Client: How does an antibody grip a helical surface that mixes acidic side chains, a basic patch, exposed hydrophobic groups and a polar loop? My target is the replicative DNA helicase from Spongiibacter, possibly just one domain of it.

Target sequence: MSAPLYDEIHCLTLNLLRAAEGNDRKGEAKAFQALKALCADNADTEADHPLQWEALGDFSNNVEQAITAYETGLACAERAGLDEYIASLNFALAEVFAEQQDLARALTHAQRASELSEQLDDGKFAEAVSELVAQLEQATTEQ

Starting Fv: VH: QITLKESGPTLVKPTQTLTLTCTFSGFFYRQPGSGYSWIRQPPGKALEWLASIGYFGGKNYNPSLKSRLTVTKDTSKNQVVLTMTNMDPVDTATYYCARQYSYAIAYWGQGTLVTVSS VL: DIQMTQSPSSLSTSVGDRVTITCRASQDILNSLAWYQQKPGKAPKLLIYDATNLFSGVASRFSGSGSGTDFTFTISSLQPEDVATYFCQQYIGLPYTFGQGTKLEIK

Computed backbone of the complex, before any changes:
């Protein structure tokens, strides 16, 4: 299913990219708050979609906010049966938890993304997930 | 466990070009405010920011040194490289590479002392 | 350039004491301020980012406050391992700039 608010999300993410590249902290903060408000205003409505929650997580510089956004998007994707987003949001959560040294949660999310990647026609994503799982398994063994 | 390690010459003659390589490892989550920085500290003096390269590839340089600095990133090698031309004895310092978190400098390498002397 | 002025330049106090270090920016830097600890011969360590946020793994006795131009760093109860030099740093305007540091010693 396509995102009802795709054009708005796309515009906000372009503004965020430009602000970050241009060292414009005020512009970045303004665009981020607009994206956050878009997500909150449309949560649990017919305009709700995992795409805007994934974008909110991707552009969050605060790890707790990123995790909250990704988990909210994952719940949304699971309710809608959107396997592509379930896979990508599990991969994002795996990367965040890995950086946080929560290897158990990172591996759980990476394995879920791996299961789904076998069903998706995206070889680059499948390769990235496989590499992350291998790295996490090695790091867990070294503990 | 994010780690960074600087490598390159420890002794450079005046007018030569310094090239320092930062090799990094660990699990990285990439955010707008993540990226890599080079910072130096002359003996007994304050830290001085030199350059950064952001998650989206944007490069920023200390304006007073911009004509002398180049920063590049090679993600396939997990490396960030700093080049600084026309070295002078006043450039003697410990040089650090670092990784940003929310634009702050969260993970630092151990540093390498570069001495510029005849 | 945005100048970062720290006060005091050095401080000698007792274990268990409350320590306060201030940092003043020459321009409004919003909350884009970090505090670092540096021990001799070692790289700096990030303690506080975005003026008030404790970085992961940092002891809770460290805290930061302020916004705009006036910022405060506090150690609630000084421990022997806190002997170090402390720096503030702004990261809103280029070049990003550091304070000159505050050397903290135990009496």
């Amino acid at each position: 299913m396509s995102a009802p608010l795709y054009d708005e999300i796309h515009c906000l993410t372009l503004n965020l990219l430009r602000a970050a590249e241009g060292n414009d902290r005020k512009g970045e903060a303004k665009a981020f708050q607009a994206l956050k408000a878009l997500c909150a205003d449309n949560a649990d409505t017919e305009a709700d979609h995992p795409l805007q929650w994934e974008a909110l997580g991707d552009f969050s510089n605060n790890v707790e906010q990123a995790i909250t956004a990704y988990e909210t998007g994952l719940a949304c994707a699971e309710r809608a049966g959107l396997d592509e987003y379930i896979a990508s949001l599990n991969f994002a959560l795996a990367e965040v938890f890995a950086e946080q040294q929560d290897l158990a949660r990172a591996l759980t999310h990476a394995q879920r993304a791996s299961e789904l990647s076998e069903q998706l026609d995206d070889g680059k994503f499948a390769e990235a997930v496989s590499e992350l799982v291998a790295q996490l398994e090695q790091a867990t063994t070294e503990q | 466990q994010i780690t960074l390690k600087e490598s390159g010459p420890t002794l450079v003659k005046p007018t030569q070009t310094l090239t320092l390589t930062c090799t990094f490892s660990g699990f990285f989550y990439r955010q707008p405010g993540s990226g890599y920085s080079w910072i130096r500290q002359p003996p007994g003096k304050a830290l001085e920011w030199l350059a950064s390269i952001g998650y989206f590839g944007g490069k920023n340089y200390n304006p007073s040194l911009k004509s002398r600095l180049t920063v590049t990133k090679d993600t396939s090698k997990n490396q960030v490289v700093l080049t600084m031309t026309n070295m002078d004895p006043v450039d003697t310092a410990t040089y650090y590479c670092a990784r940003q978190y929310s634009y702050a400098i969260a993970y630092w390498g151990q540093g390498t002392l570069v001495t510029v002397s005849s | 350039d945005i100048q970062m002025t720290q006060s005091p330049s050095s401080l000698s106090t007792s274990v268990g004491d409350r320590v306060t270090i201030t940092c003043r920016a020459s321009q409004d830097i919003l909350n884009s301020l970090a505090w670092y600890q540096q021990k001799p011969g070692k790289a700096p360590k990030l303690l506080i980012y975005d003026a008030t946020n404790l970085f992961s793994g940092v002891a809770s006795r460290f805290s930061g406050s302020g916004s705009g131009t006036d910022f405060t760093f506090t150690i609630s109860s000084l421990q022997p391992e806190d002997v170090a030099t402390y720096f503030c740093q702004q990261y809103i305007g280029l070049p990003y700039t550091f304070g000159q540091g505050t050397k903290l010693e135990i009496k």

Consultant: Each patch calls for different chemistry. All the structures and changes in binding here come from prediction, not measurement. Numbering is sequential along each chain; antibody residues carry VH or VL, and the rest belong to the target.

Client: The first trial is VH S102H, in CDR-H3, where the serine only grazes Asn61. What happens?

Consultant: Predicted affinity falls sharply, and the parent sequence stays. No reliable pose emerges, so contacts cannot explain the loss. Histidine may be too bulky beside this target loop.

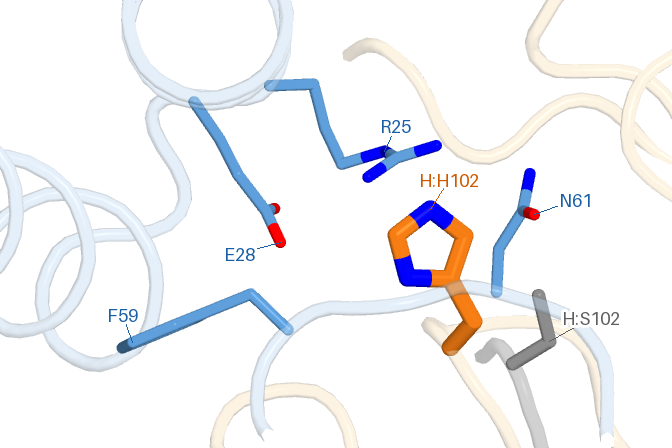
VH S102H near Arg25, Glu28, Phe59 and Asn61, with the old side chain gray, the new one orange and target residues blue. Throughout, dashed lines are the polar contacts of just the one model drawn; only those that persist from model to model count as bonds in the text.

Client: What about VH Y29R/N60L? The CDR-H1 tyrosine hydrogen-bonds to Tyr70 and the Gly57 backbone, and lies against Tyr70, Val96 and Glu99. The CDR-H2 asparagine brushes Asn23.

Consultant: The modelled interface improves, and both swaps enter the parent sequence. VH Arg29 forms a salt bridge with Glu99, hydrogen-bonds to the backbones of Ser60 and Asn61, and lies along Glu95, Val96 and Glu99. Its own backbone keeps a hydrogen bond to Glu99. VH Leu60 rests against Asn23. A long, positive side chain plausibly suits the gap between acidic helix and polar loop, though this trial cannot divide the credit.

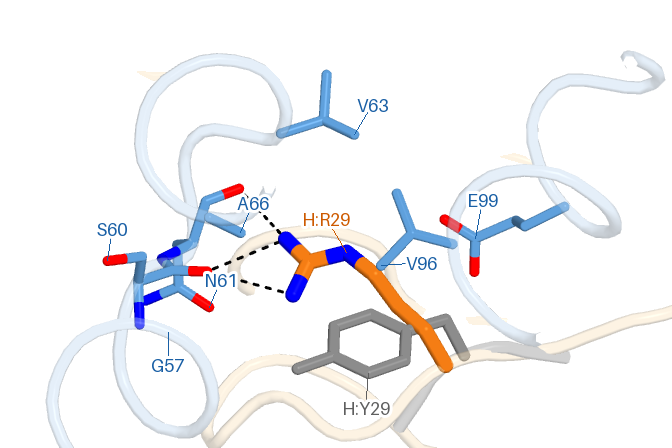
VH Y29R with Gly57, Ser60, Asn61, Val96 and Glu99.

Client: And VH R29Y, exchanging the arginine that links Glu99 to that loop while keeping VH Leu60?

Consultant: That is predicted to impair binding severely. Tyrosine touches Ala66, Val96 and Glu99 and keeps the backbone bond to Glu99, but the salt bridge and loop hydrogen bonds disappear. This isolates the arginine's contribution, which probably rests on its charge and reach.

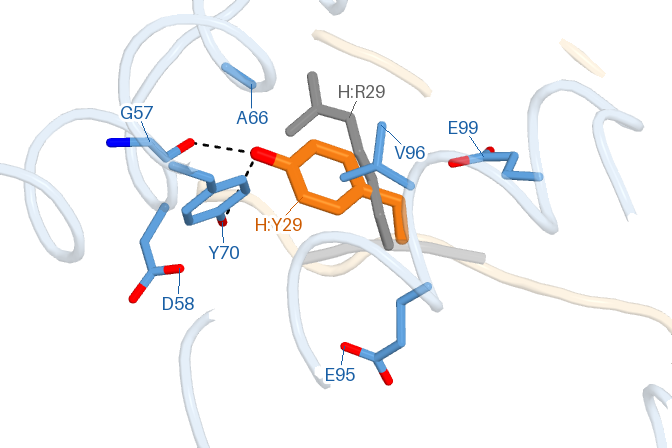
VH R29Y with Ala66, Tyr70, Glu95, Val96 and Glu99.

Client: How does VH R29Y/S102H fare? In the parent sequence, the arginine bonds to Glu99 and the loop, and the serine sits against Asn61.

Consultant: The predicted effect is strongly negative. VH His102 contacts Asn61 and bonds to the Ser60 backbone, while VH Tyr29 lies along the acidic helix without a salt bridge. Arg25 loses its hydrogen bonds to VL Tyr91 and VL Tyr96, though it gains one to VL Ser32. The new bonds apparently cannot cover the losses.

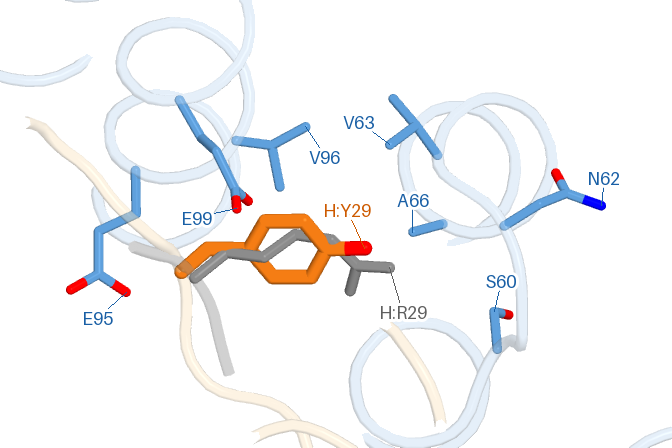
VH R29Y with Ser60, Ala66, Glu95, Val96 and Glu99.

Client: In CDR-L1, VL S32F replaces a serine that scarcely reaches Arg25. What follows?

Consultant: Predicted affinity is essentially unchanged, so the swap is not kept. The ring settles against Arg25, but that extra contact seems to add little.

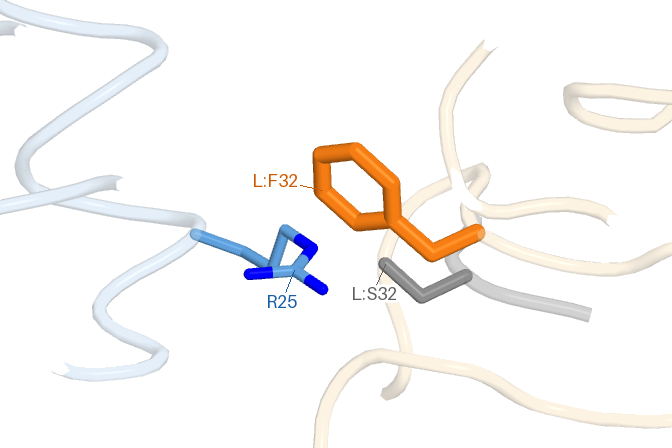
VL S32F beside Arg25.

Client: What of VL L94W, in CDR-L3, where leucine rests on Asn23?

Consultant: It is expected to hurt, and leucine stays. Tryptophan makes only glancing contact with Asn23. Among other shifts, VH Arg30 loses its salt bridge to Glu95 and VH Tyr103 its hydrogen bond to Glu28. The larger ring may fit poorly and unsettle the wider interface.

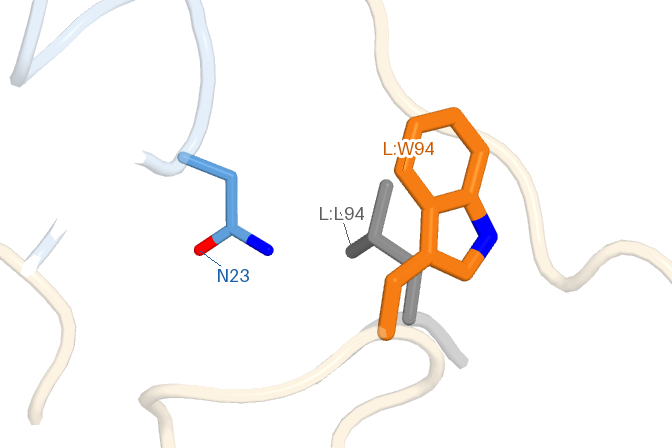
VL L94W beside Asn23.

Client: Take VH R29Y/Y103G. The arginine spans Glu99 and the loop, while the CDR-H3 tyrosine lies against Arg25 and hydrogen-bonds to Glu28.

Consultant: The modelled interface deteriorates greatly. The antibody shifts, placing VH Tyr29 against Leu17 and Phe59. VH Gly103 has no stable contact, and the CDR-L3 hydrogen bonds to Arg25 vanish. Two anchors may be gone, but VH R29Y is damaging alone, so the glycine's share is unknown.

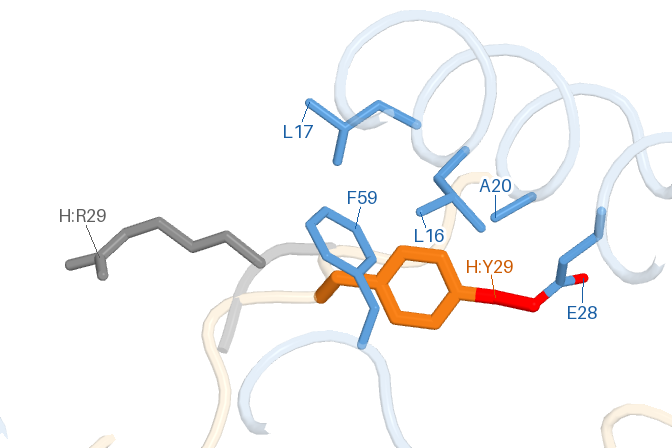
VH R29Y near Leu17, Ala20, Glu28 and Phe59, with the old binder overlaid on the new pose.

Client: And VH F28L/S102H? The phenylalanine skims Glu95 and Glu99, and the serine contacts Asn61.

Consultant: Predicted affinity falls steeply. Both new residues keep similar contacts, yet the salt bridges from VH Arg29 to Glu99 and VH Arg30 to Glu95 break, while VH Arg99 gains one to Glu99. Histidine is the likelier culprit, given its effect alone, but leucine may contribute.

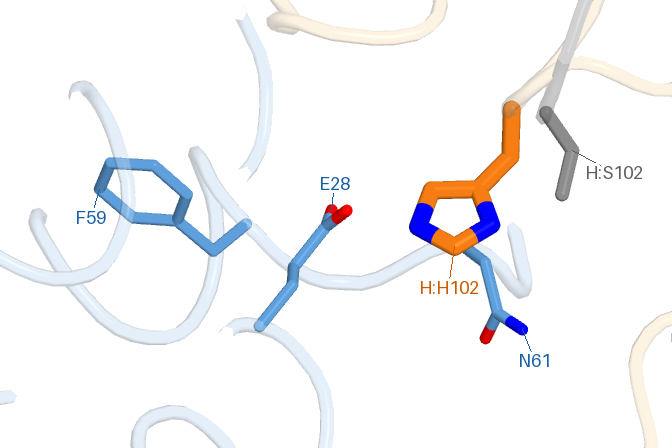
VH S102H with Glu28, Phe59 and Asn61.

Client: VH Y101L changes a CDR-H3 tyrosine that lightly touches Asn61, Val63 and Glu99. What is the prediction?

Consultant: The predicted effect is neutral, and the parent sequence stands. Leucine finds no lasting contact, and small gains and losses appear elsewhere. The ring seems to carry little of the interface.

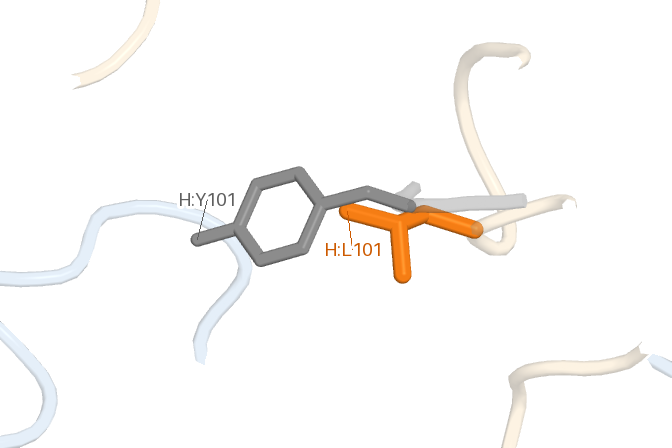
VH Y101L, with the old binder overlaid on the new pose and no target residue close enough to draw.

Client: How about VL L30W? This CDR-L1 leucine leans on Lys26.

Consultant: Predicted affinity rises, and the swap joins the parent sequence. Tryptophan covers Arg25, Lys26 and Ala29, and VH Arg30 gains contact with Ala92. The broad indole probably suits the long hydrocarbon stems of the basic residues and the small alanine beside them.

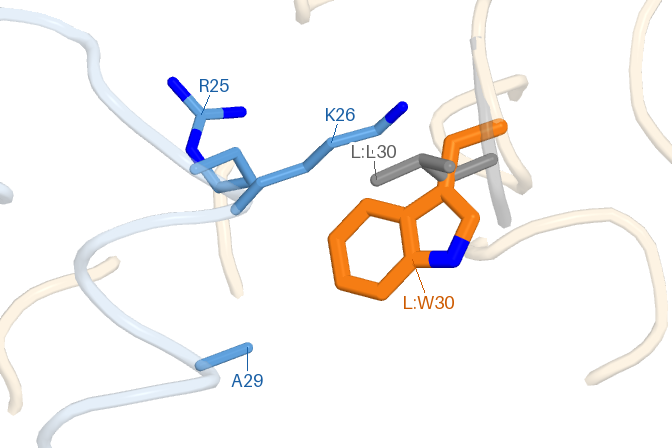
VL L30W with Arg25, Lys26 and Ala29.

Client: Consider VH F28L/VL I92L. The phenylalanine grazes Glu95 and Glu99; the isoleucine touches Arg25 and bonds through its backbone to Asn23.

Consultant: The pair is predicted to impair binding and is dropped. Both leucines preserve those contacts, but VH Gln31 loses its bond to the Asn61 backbone, and VH Pro32 leaves Glu28 and Asn61. CDR-H1 may sit less snugly, though neither swap can be singled out.

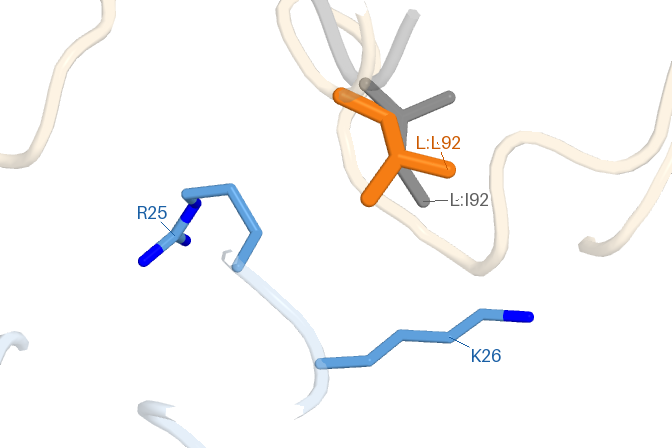
VL I92L with Arg25 and Lys26.

Client: What does VH Q31K/K59E do? The glutamine hydrogen-bonds to both backbone and side chain of Asn61, while the CDR-H2 lysine has no consistent partner.

Consultant: Predicted affinity stays about level, so neither is kept. VH Lys31 retains the bond to the Asn61 side chain but not its backbone, and VH Glu59 stays unengaged. That lack of contact probably explains why the charge reversal is tolerated.

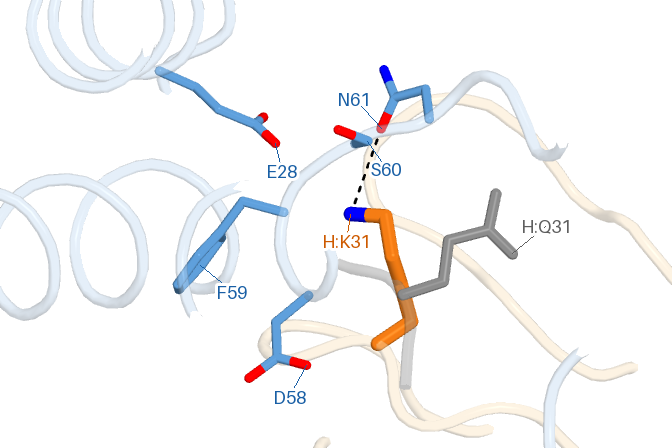
VH Q31K with Glu28, Asp58, Phe59, Ser60 and Asn61.

Client: And VH Q31K/F56L, changing that Asn61 partner along with a CDR-H2 phenylalanine that lies on Leu17 and Phe59?

Consultant: It is expected neither to help nor to hurt, and the parent sequence remains. Lysine again bonds to Asn61, while VH Leu56 keeps Leu17 and trades Phe59 for Glu21. A smaller hydrophobic group seems adequate, at least in this pairing.

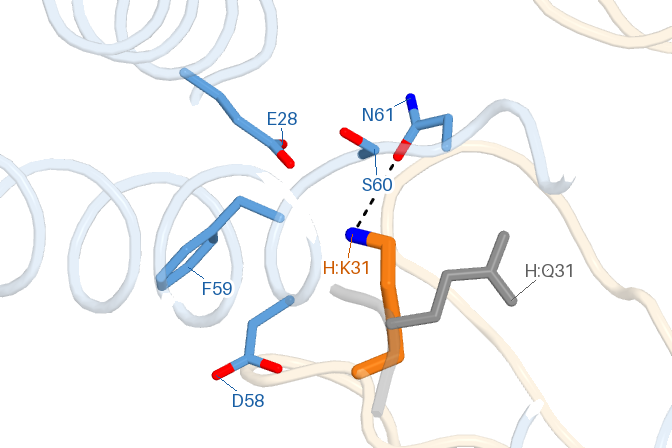
VH Q31K beside Glu28 and the stretch from Asp58 to Asn61.

Client: In VL S32Y/Y91N, the serine brushes Arg25, and the outgoing tyrosine bonds to it through the backbone. How does that compare?

Consultant: The modelled interface is about as good as before, and the pair is left out. VL Tyr32 meets Arg25, and VL Asn91 adds a side-chain hydrogen bond to it. However, VL Trp30 loses Arg25 and Ala29, so these neighbors may compete for one patch.

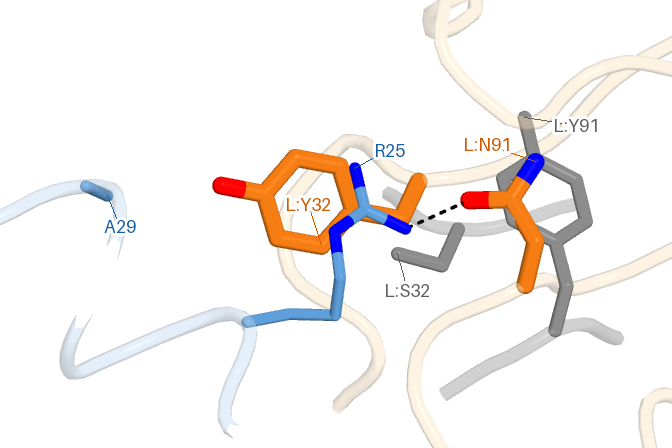
VL S32Y/Y91N with Arg25 and Ala29.

Client: What about VH Q31K alone, replacing the glutamine that bonds to Asn61?

Consultant: Predicted affinity hardly moves, and glutamine stays. Lysine bonds to Asn61 and touches Phe59. VH Arg29 loses its Glu99 salt bridge, as in the other trials with this lysine, while it and VH Arg30 find new hydrogen bonds. These may compensate, and that salt bridge alone seems not to explain the arginine's value.

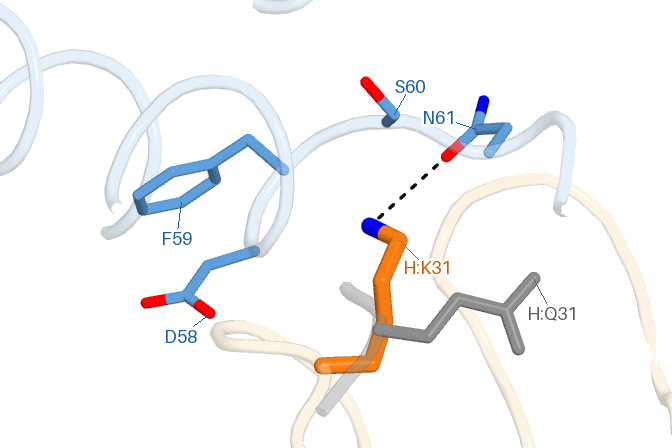
VH Q31K near Asp58, Phe59, Ser60 and Asn61.

Client: Which design is best overall?

Consultant: The one carrying VH Y29R/N60L and VL L30W. Its predicted affinity is far above the starting design's, and its interface is modelled with confidence.

Final Fv: VH: QITLKESGPTLVKPTQTLTLTCTFSGFFRRQPGSGYSWIRQPPGKALEWLASIGYFGGKLYNPSLKSRLTVTKDTSKNQVVLTMTNMDPVDTATYYCARQYSYAIAYWGQGTLVTVSS VL: DIQMTQSPSSLSTSVGDRVTITCRASQDIWNSLAWYQQKPGKAPKLLIYDATNLFSGVASRFSGSGSGTDFTFTISSLQPEDVATYFCQQYIGLPYTFGQGTKLEIK

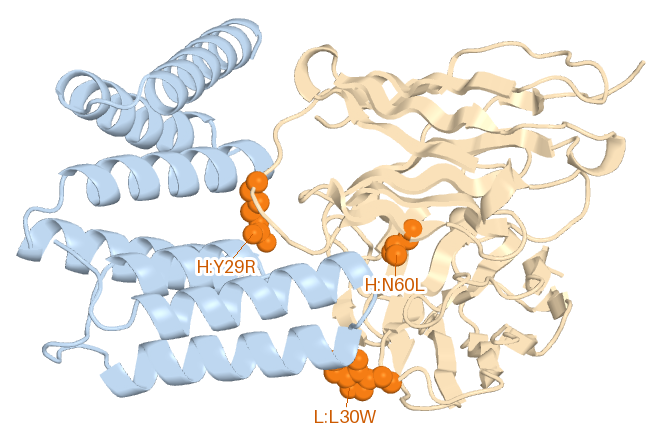
The whole final complex, with the target pale blue, the binder pale orange and side chains that differ from the start as orange spheres.

Client: So what does this target want from a binder?

Consultant: The predictions favor arginine at VH 29, joining the acidic helix to the Ser60–Asn61 loop, and a broad aromatic at VL 30, over Arg25, Lys26 and Ala29. VH Leu60 comes along without a demonstrated benefit of its own.

In the model, VH Arg30 pairs with Glu54, Asp58 and Glu95, VH Phe27 covers the hydrophobic patch around Leu132 and Leu136, VH Tyr103 bonds to Glu28, and VL Tyr96 bonds to Asn23 and Arg25, though no trial isolates these. VH 31 accepts either glutamine or lysine as a donor to Asn61, and VH 101 and VL 32 tolerate the swaps tried.

The predictions favor keeping a small serine at VH 102 and leucine at VL 94. They disfavor histidine and tryptophan at those respective positions, tyrosine at VH 29, and the VH F28L/VL I92L pair.